Substitutions in a minibinder against an HTH arsR-type domain

A single phenylalanine, the only aromatic residue at the site, stands at the end of a run of leucines and alanines on the target, an HTH arsR-type domain-containing protein. The binder is a helical minibinder of 90 residues. Every structure here is modelled, and every gain, loss or neutral effect is a computational estimate, not a measurement.

Target sequence: MDPDRIFGALASVPRRQIIAFLSQTALSTSDLAERFSLSPPAISRHLAVLARAGLLERERQAQRVLYRLKREVLLDALARFASEVDGPLRRETQASRTPREAI

Starting binder: SESVEEKERRVIDFLRYEAERFKEKVKKGSSDDDALIEKAIFLLDMFSLLRPALGDDSSEELAELSELEKEFRKDVKRFLRRIRRRRRRR

A model of the two together, with the target as the first chain:
């Protein structure tokens, strides 16, 4: 997945809130619109951005489309970010702390 | 190659470390309030992203994350109260 696209998709408060709901259960656009008090077209635009980033899976149930969070994709992006920021220096600093008494 | 549990642990440890650094800087009376505000916003965003990323099998990690976020929010509230007092001249 493209990490820049993933973090761009996550920069929006409404999109992070959508992800929080989808982490609990798969939901349709109208389910999300009801939960947010947002219009269905506004929700659809947010879902398109999340889907383009690879964060969503679509499931057709009869006449409905449900969206599901791909947790693995989100976790991979976060773990990758943590590794890049943590770096060897930060891990080395934590590892060189014997029992913390000094401070 | 890295397992789900290892990825979860790495992000939680990252957040714990950053939250502790924030607490220490607030306690020492850092003079760079804007940088601390930005750090608080960043860490709150990271908490909001990690929570939905934890799997159904990660109940211990979710509980740990929830306690960590709760304590961090207390530290942020203390910091914001201190800023407000400093910005009111007497």
């Amino acid at each position: 997945m493209d990490p820049d696209r993933i973090f761009g998709a996550l920069a929006s408060v409404p999109r992070r809130q959508i992800i929080a709901f989808l982490s609990q259960t798969a939901l349709s656009t109208s389910d999300l619109a009801e939960r947010f008090s947002l219009s269905p077209p506004a929700i659809s635009r947010h879902l398109a951005v999340l889907a383009r980033a690879g964060l969503l899976e679509r499931e057709r149930q009869a006449q409905r489309v449900l969206y599901r969070l791909k947790r693995e994709v989100l976790l991979d992006a976060l773990a990758r970010f943590a590794s890049e920021v943590d770096g060897p220096l930060r891990r080395e600093t934590q590892a060189s702390r014997t029992p913390r008494e000094a401070i | 190659s890295e397992s789900v549990e290892e990825k979860e642990r790495r992000v939680i440890d990252f957040l714990r470390y950053e939250a502790e650094r924030f607490k220490e800087k607030v306690k020492k009376g850092s003079s760079d309030d804007d940088a601390l505000i930005e750090k608080a916003i960043f860490l709150l965003d990271m908490f909001s992203l990690l929570r939905p990323a934890l799997g159904d099998d990660s109940s211990e990690e979710l509980a740990e994350l929830s306690e960590l976020e709760k304590e961090f929010r207390k530290d942020v509230k203390r910091f914001l109260r201190r800023i407000r007092r400093r910005r009111r001249r007497r």

The phenylalanine is target F81. With L74, L75, L78 and A79 it forms a nonpolar surface, bordered by the charged R16, R71 and D76, that receives the binder's first two helices. Each design is made from the template, meaning the best design so far, and compared with it. Substitutions are always in the binder.

The first design is R10K/E18P. Binder R10 lies against target A79 and S83 and hydrogen bonds to the A79 backbone, while E18 has no steady contact. Bearing these substitutions, the binder is predicted to bind less strongly, and the template stays. K10 trades the backbone bond for one to target S83, and binder M46 loses target L78. Proline lacks the amide hydrogen a helix needs, so P18 may be the greater liability.

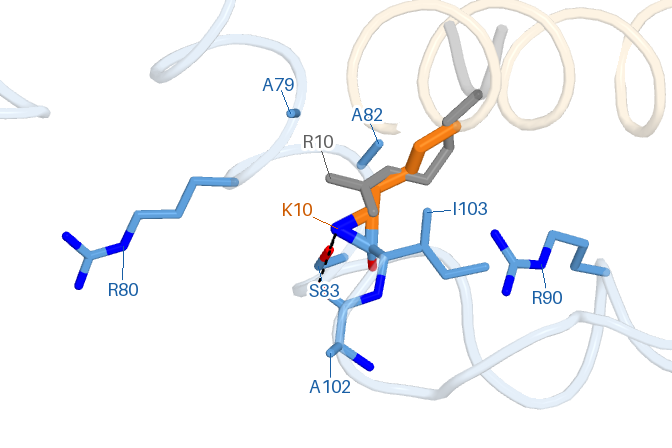
R10K near target A79, A82 and S83, with the old side chain gray, the new one orange and target residues blue. Only one of the repeated predictions is pictured each time, with dashes for its possible hydrogen bonds; the text counts only contacts that most of the models share.

In F14L/Y17W/A53G, the original F14 rests on target F81, A82 and V85, A53 sits on target L74 and L75, and Y17 has no stable partner. Given these changes, predicted binding drops sharply, and none is kept. The pose shifts: W17 reaches target L89 and the G53 backbone bonds to target S23, but binder F42 and M46 both leave F81. Trimming two nonpolar side chains plausibly unseats the helices.

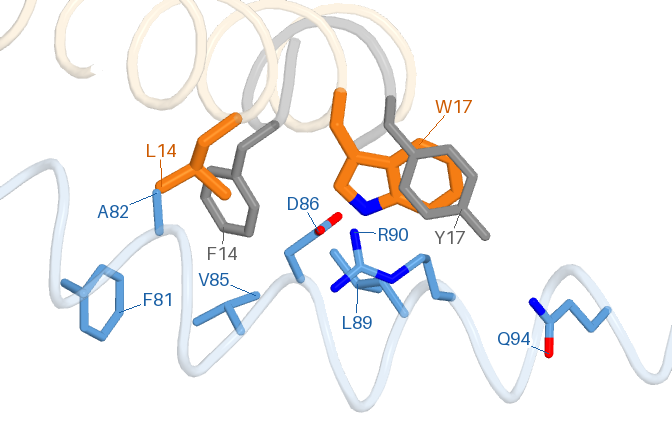
F14L and Y17W with target F81, A82, V85 and L89.

F14W/F42S changes two phenylalanines that both touch target F81. In this mutant, computed binding is roughly preserved, and the template is unchanged. W14 holds F81 and A82, while S42 makes no steady contact. Either the ring at 42 contributes little or the larger tryptophan makes up for it.

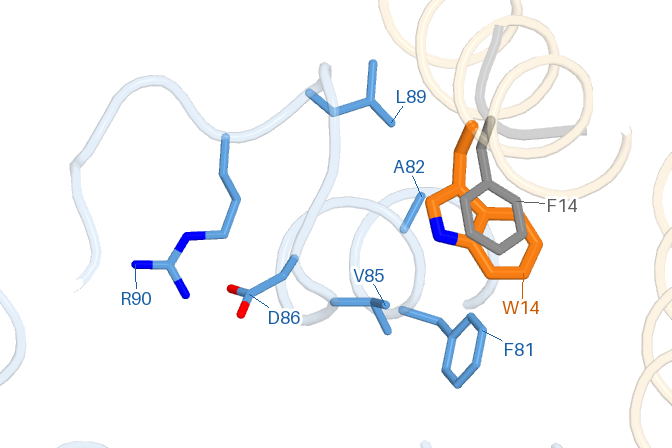
F14W with target F81, A82 and V85.

P52A/G55P alters the end of helix 2 and the following loop. P52 touches target I19 and bonds through its backbone to target R71, which G55 only grazes. Once both are in the sequence, affinity is expected to be higher, and this design becomes the template. A52 keeps the R71 bond without the I19 contact, and P55 still only grazes R71. Contacts do not explain the gain; removing proline from a helix and placing one in a loop may steady the backbone.

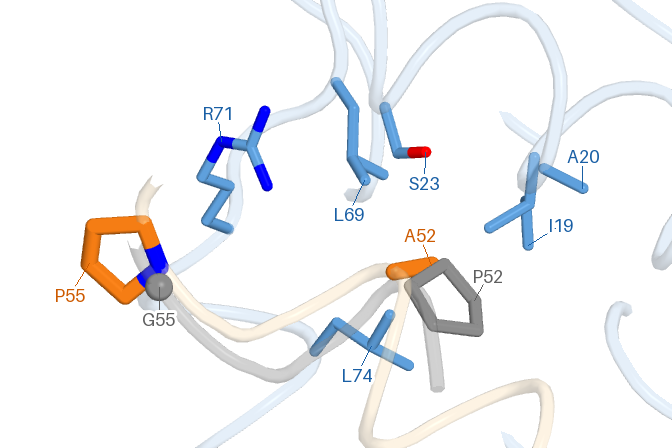
P52A and G55P with target I19, S23 and R71.

V4G/A53E replaces a valine that just brushes target L75 and the alanine seated on L74 and L75. The modelled interaction loses much of its strength against the template, and the design is dropped. No reliable bound arrangement emerges. A carboxylate forced against two leucines is the likely cause, though glycine may also loosen helix 1.

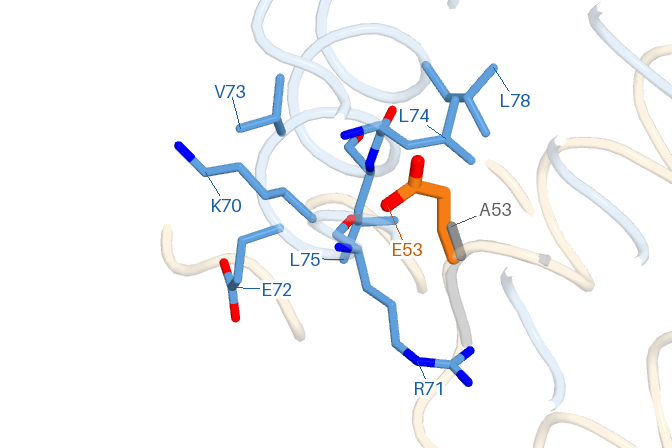
A53E laid onto the template's pose, with target L74, L75 and L78.

Next is D45E/L49I. D45 forms a salt bridge with target R16, and L49 lies among target L10, R16 and L78. Bearing this pair, the binder is predicted to bind far less strongly, so the template stands. E45 keeps the bridge, and I49 keeps its neighbours and adds L74, so the contacts offer no explanation. Isoleucine branches close to the backbone and may fit poorly, but its effect is not isolated.

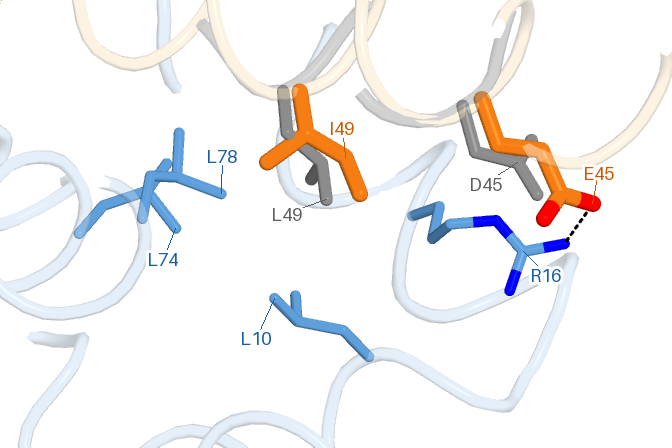
L49I and D45E with target L10, R16, L74 and L78.

V4P/D13W changes two peripheral residues, which barely reach target L75 and P88 respectively. Predicted binding stays about level, and neither is adopted. P4 remains marginal, and W13 settles against target D86 to no evident benefit. Proline is probably tolerated because it falls in the first turn of the helix.

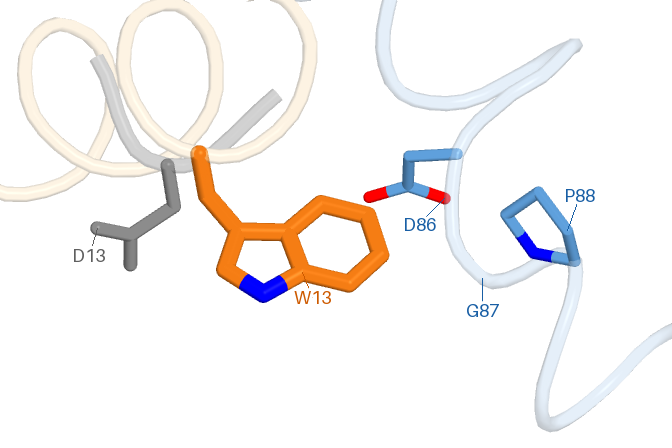
D13W with target D86, G87 and P88.

In D45Y/M46A/D56E, the two aspartates being replaced pair with target R16 and R71, and M46 covers target L78 and F81. For this mutant, computed binding is greatly diminished, and the template holds. Y45 leans on R16, A46 has no steady contact, and E56 leaves R71 to graze target Q24. Losing methionine's central packing is a plausible cost, confounded with the loss of both bridges.

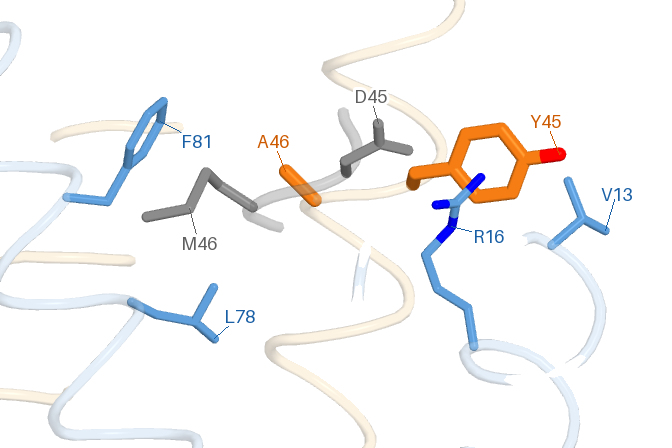
D45Y and M46A with target R16, L78 and F81.

K7E/Y17F/L50Y acts on three places. K7 lies across target L75 and A79 and pairs with D76, Y17 now touches target G87 and P88, and L50 meets target L78. With all three in the sequence, affinity is expected to be much lower, and they are discarded. F17 moves to target R97, and Y50 touches both L75 and L78. E7 puts a negative charge beside D76, likely turning attraction into repulsion.

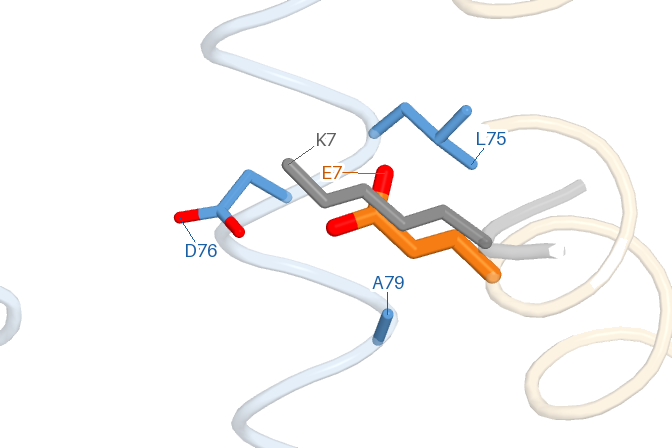
K7E with target L75, D76 and A79.

K7E/F42W/A52D again replaces the partner of target D76, along with F42 on target F81 and A52, whose backbone bonds to target R71. The predicted interaction is far weaker than the template's, and nothing carries forward. W42 stays on F81, and D52 gains target I19, A20 and a hydrogen bond to S23. E7 again faces D76, and partly burying an aspartate may add to the cost.

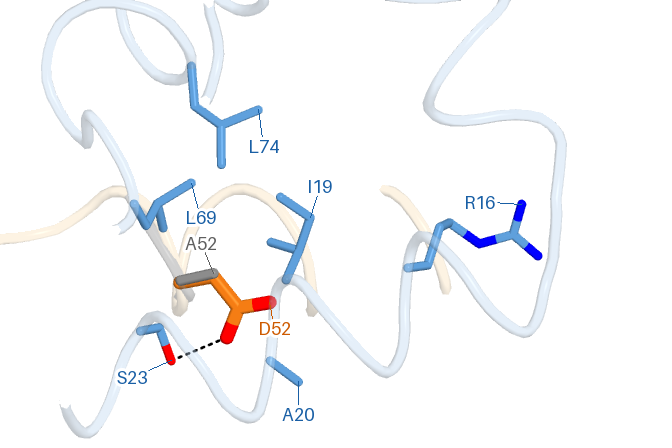
A52D with target I19, A20 and S23.

Y17F/A52K revisits the tyrosine on target G87 and P88 and the alanine bonded to R71. Bearing these, the binder is predicted to bind much less strongly, leaving the template in place. F17 has no steady contact, while K52 keeps the backbone bond and meets target A20 and S23. Both charged replacements at 52 accompany large losses, suggesting that a small neutral residue suits it, though neither is tested alone.

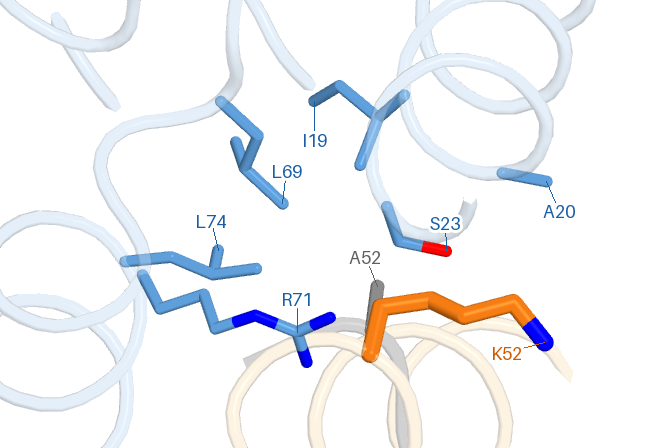
A52K with target A20, S23 and R71.

R10I/R78K replaces binder R10, hydrogen bonded to target S83 and the A79 backbone, and binder R78, which has no target contact. Computed binding stays near level, and the template is retained. I10 merely rests on A79, so the arginine's hydrogen bonds appear dispensable, perhaps because water competes for them at this edge.

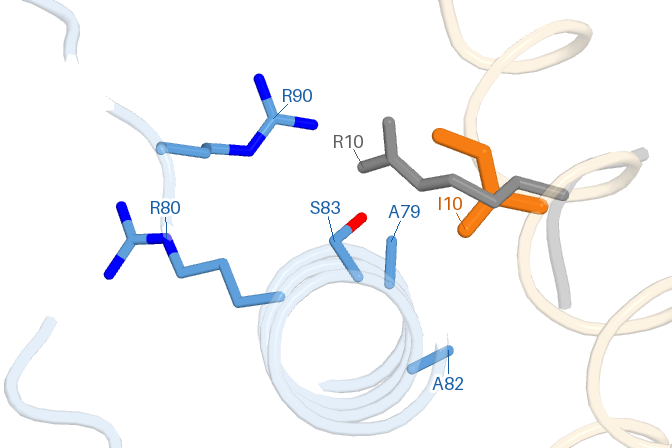
R10I with target A79, A82 and S83.

K7N/E8D shortens two residues that lie on target L75, the lysine also pairing with D76. The mutant's predicted binding is heavily diminished, and it is set aside. N7 touches L75 and A79 without a salt bridge, D8 scarcely reaches L75, and binder R10 loses its bond to the A79 backbone. No like charge is placed at 7 this time, so losing the bridge and some cover over L75 may be enough.

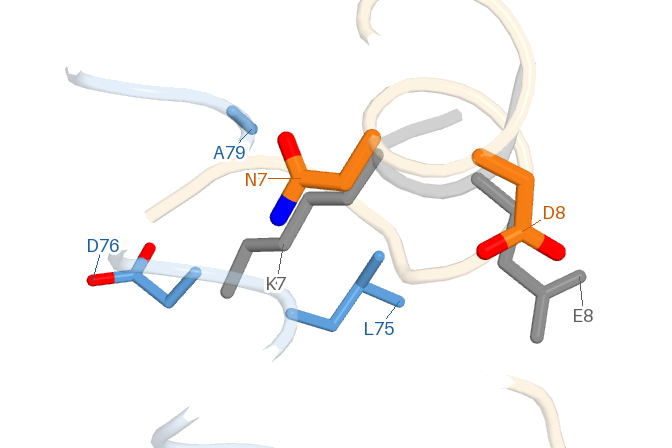
K7N and E8D with target L75, D76 and A79.

V4T/E8V/D45A changes the valine grazing target L75, the glutamate lying on it, and the aspartate paired with target R16. Once these are in the sequence, affinity is expected to be higher, and this is the new template. T4 stays marginal, V8 sits on L75, and A45 rests against R16. Binder Y17 gains target L89, while A52 loses its R71 bond. Valine is a natural match for leucine, and alanine favors a helix, but the credit cannot be divided. The R16 salt bridge is evidently not required in the model.

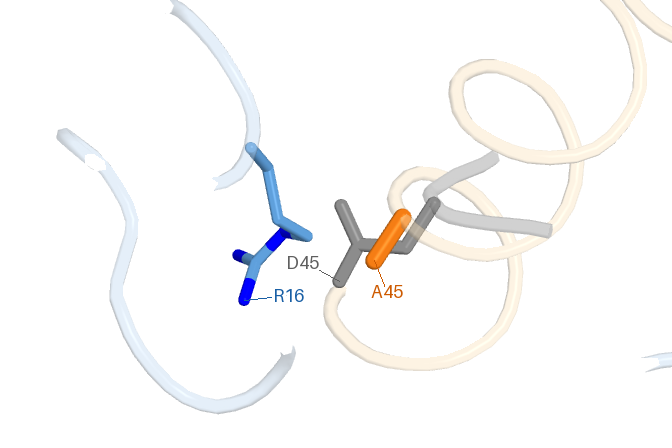
D45A with target R16.

In R10I/R90Q, the outgoing R10 touches target A79, A82 and S83, bonding to the last, and binder R90 is free of the target. The modelled interaction keeps about the strength of the template, which stays. I10 contacts only A79, and binder Y17 loses L89, so both edges seem forgiving.

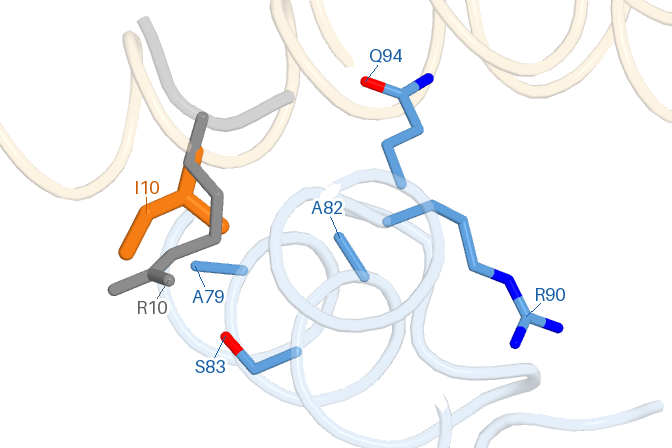
R10I with target A79, A82 and S83.

K7Y/F14E/A53I replaces the partner of target D76, the ring on target F81, A82 and D86, and the alanine on target L74 and L75. Bearing all three, the binder is predicted to bind far less strongly, and the design is dropped. The model finds no trustworthy placement. The lost bridge, a charge beside F81 and crowding at 53 could each be responsible.

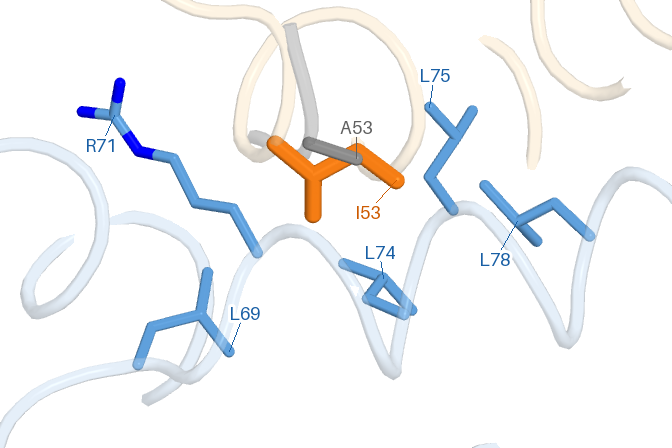
A53I laid onto the template's pose, with target L74, L75 and L78.

R10T/V11Y/D13Q changes the arginine bonded to target S83, the valine tucked against target L78 and A79, and an aspartate grazing target R90. Predicted binding falls steeply, and the template remains. Again there is no dependable pose. Since positions 10 and 13 tolerate other changes, the likeliest cause is a tyrosine too large for the space at 11.

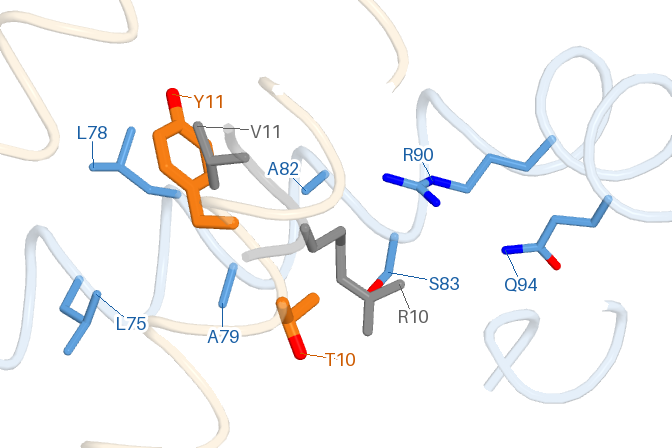
R10T and V11Y with target L78, A79 and S83.

R10I/Y17K/S59T replaces that same arginine, the tyrosine on target L89, and a serine without target contact. In this mutant, computed binding is essentially preserved, and the template is kept. I10 holds A79, and K17 barely reaches target D86. An aromatic at 17 seems optional, which points the earlier Y17F losses toward the accompanying substitutions.

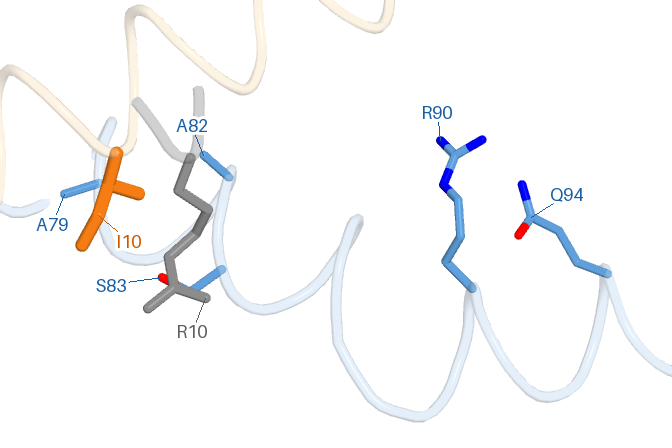
R10I with target A79, S83 and R90.

L54T/V76A changes a loop residue whose backbone bonds to target R71 and a helix 3 valine with no target contact. With these in the sequence, affinity is expected to be about unchanged, and the template stands. Binder Y17 loses L89, but T54 keeps the R71 bond, as suits an interaction made by the main chain.

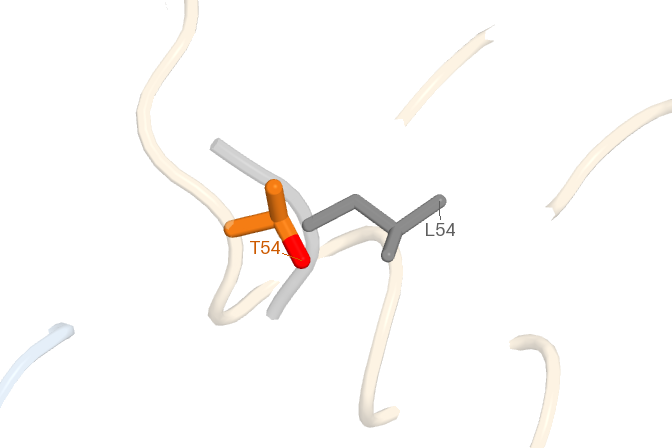
L54T, with no target residue close enough to be drawn.

The best design overall carries V4T/E8V/D45A/P52A/G55P. It is predicted to bind far better than the starting binder, with a confidently modelled interface.

Final binder: SESTEEKVRRVIDFLRYEAERFKEKVKKGSSDDDALIEKAIFLLAMFSLLRAALPDDSSEELAELSELEKEFRKDVKRFLRRIRRRRRRR

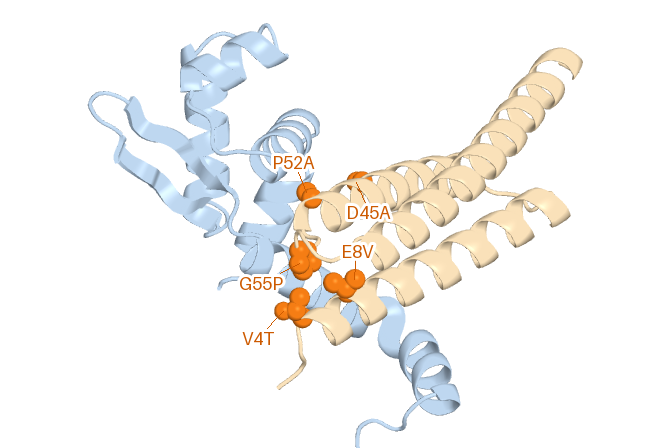
The final complex, with the target pale blue, the binder pale orange and the side chains that differ from the start as orange spheres.

The predictions favor a closely fitted nonpolar face on this target, though every inference rests on combined substitutions. Binder V11, M46, L49 and L50 surround target L78 and are best kept, as is a large aromatic at 14 against target F81. Position 53 appears to need alanine against target L74 and L75, since designs with glycine, glutamate or isoleucine there all fare far worse. Lysine at 7, paired with target D76, is the best supported charge. The favored design also has valine at 8, alanine at 45 and 52, proline at 55, and the L54 backbone and D56 side chain engaging target R71.

Binder positions 4, 10, 13 and 17, and the side chain at 54, allow some variation. The predictions argue against an acid at 7, charge at 14, 52 or 53, bulk at 11 or 53, and proline in the middle of helix 1. Extra contacts alone are a poor guide to predicted binding here.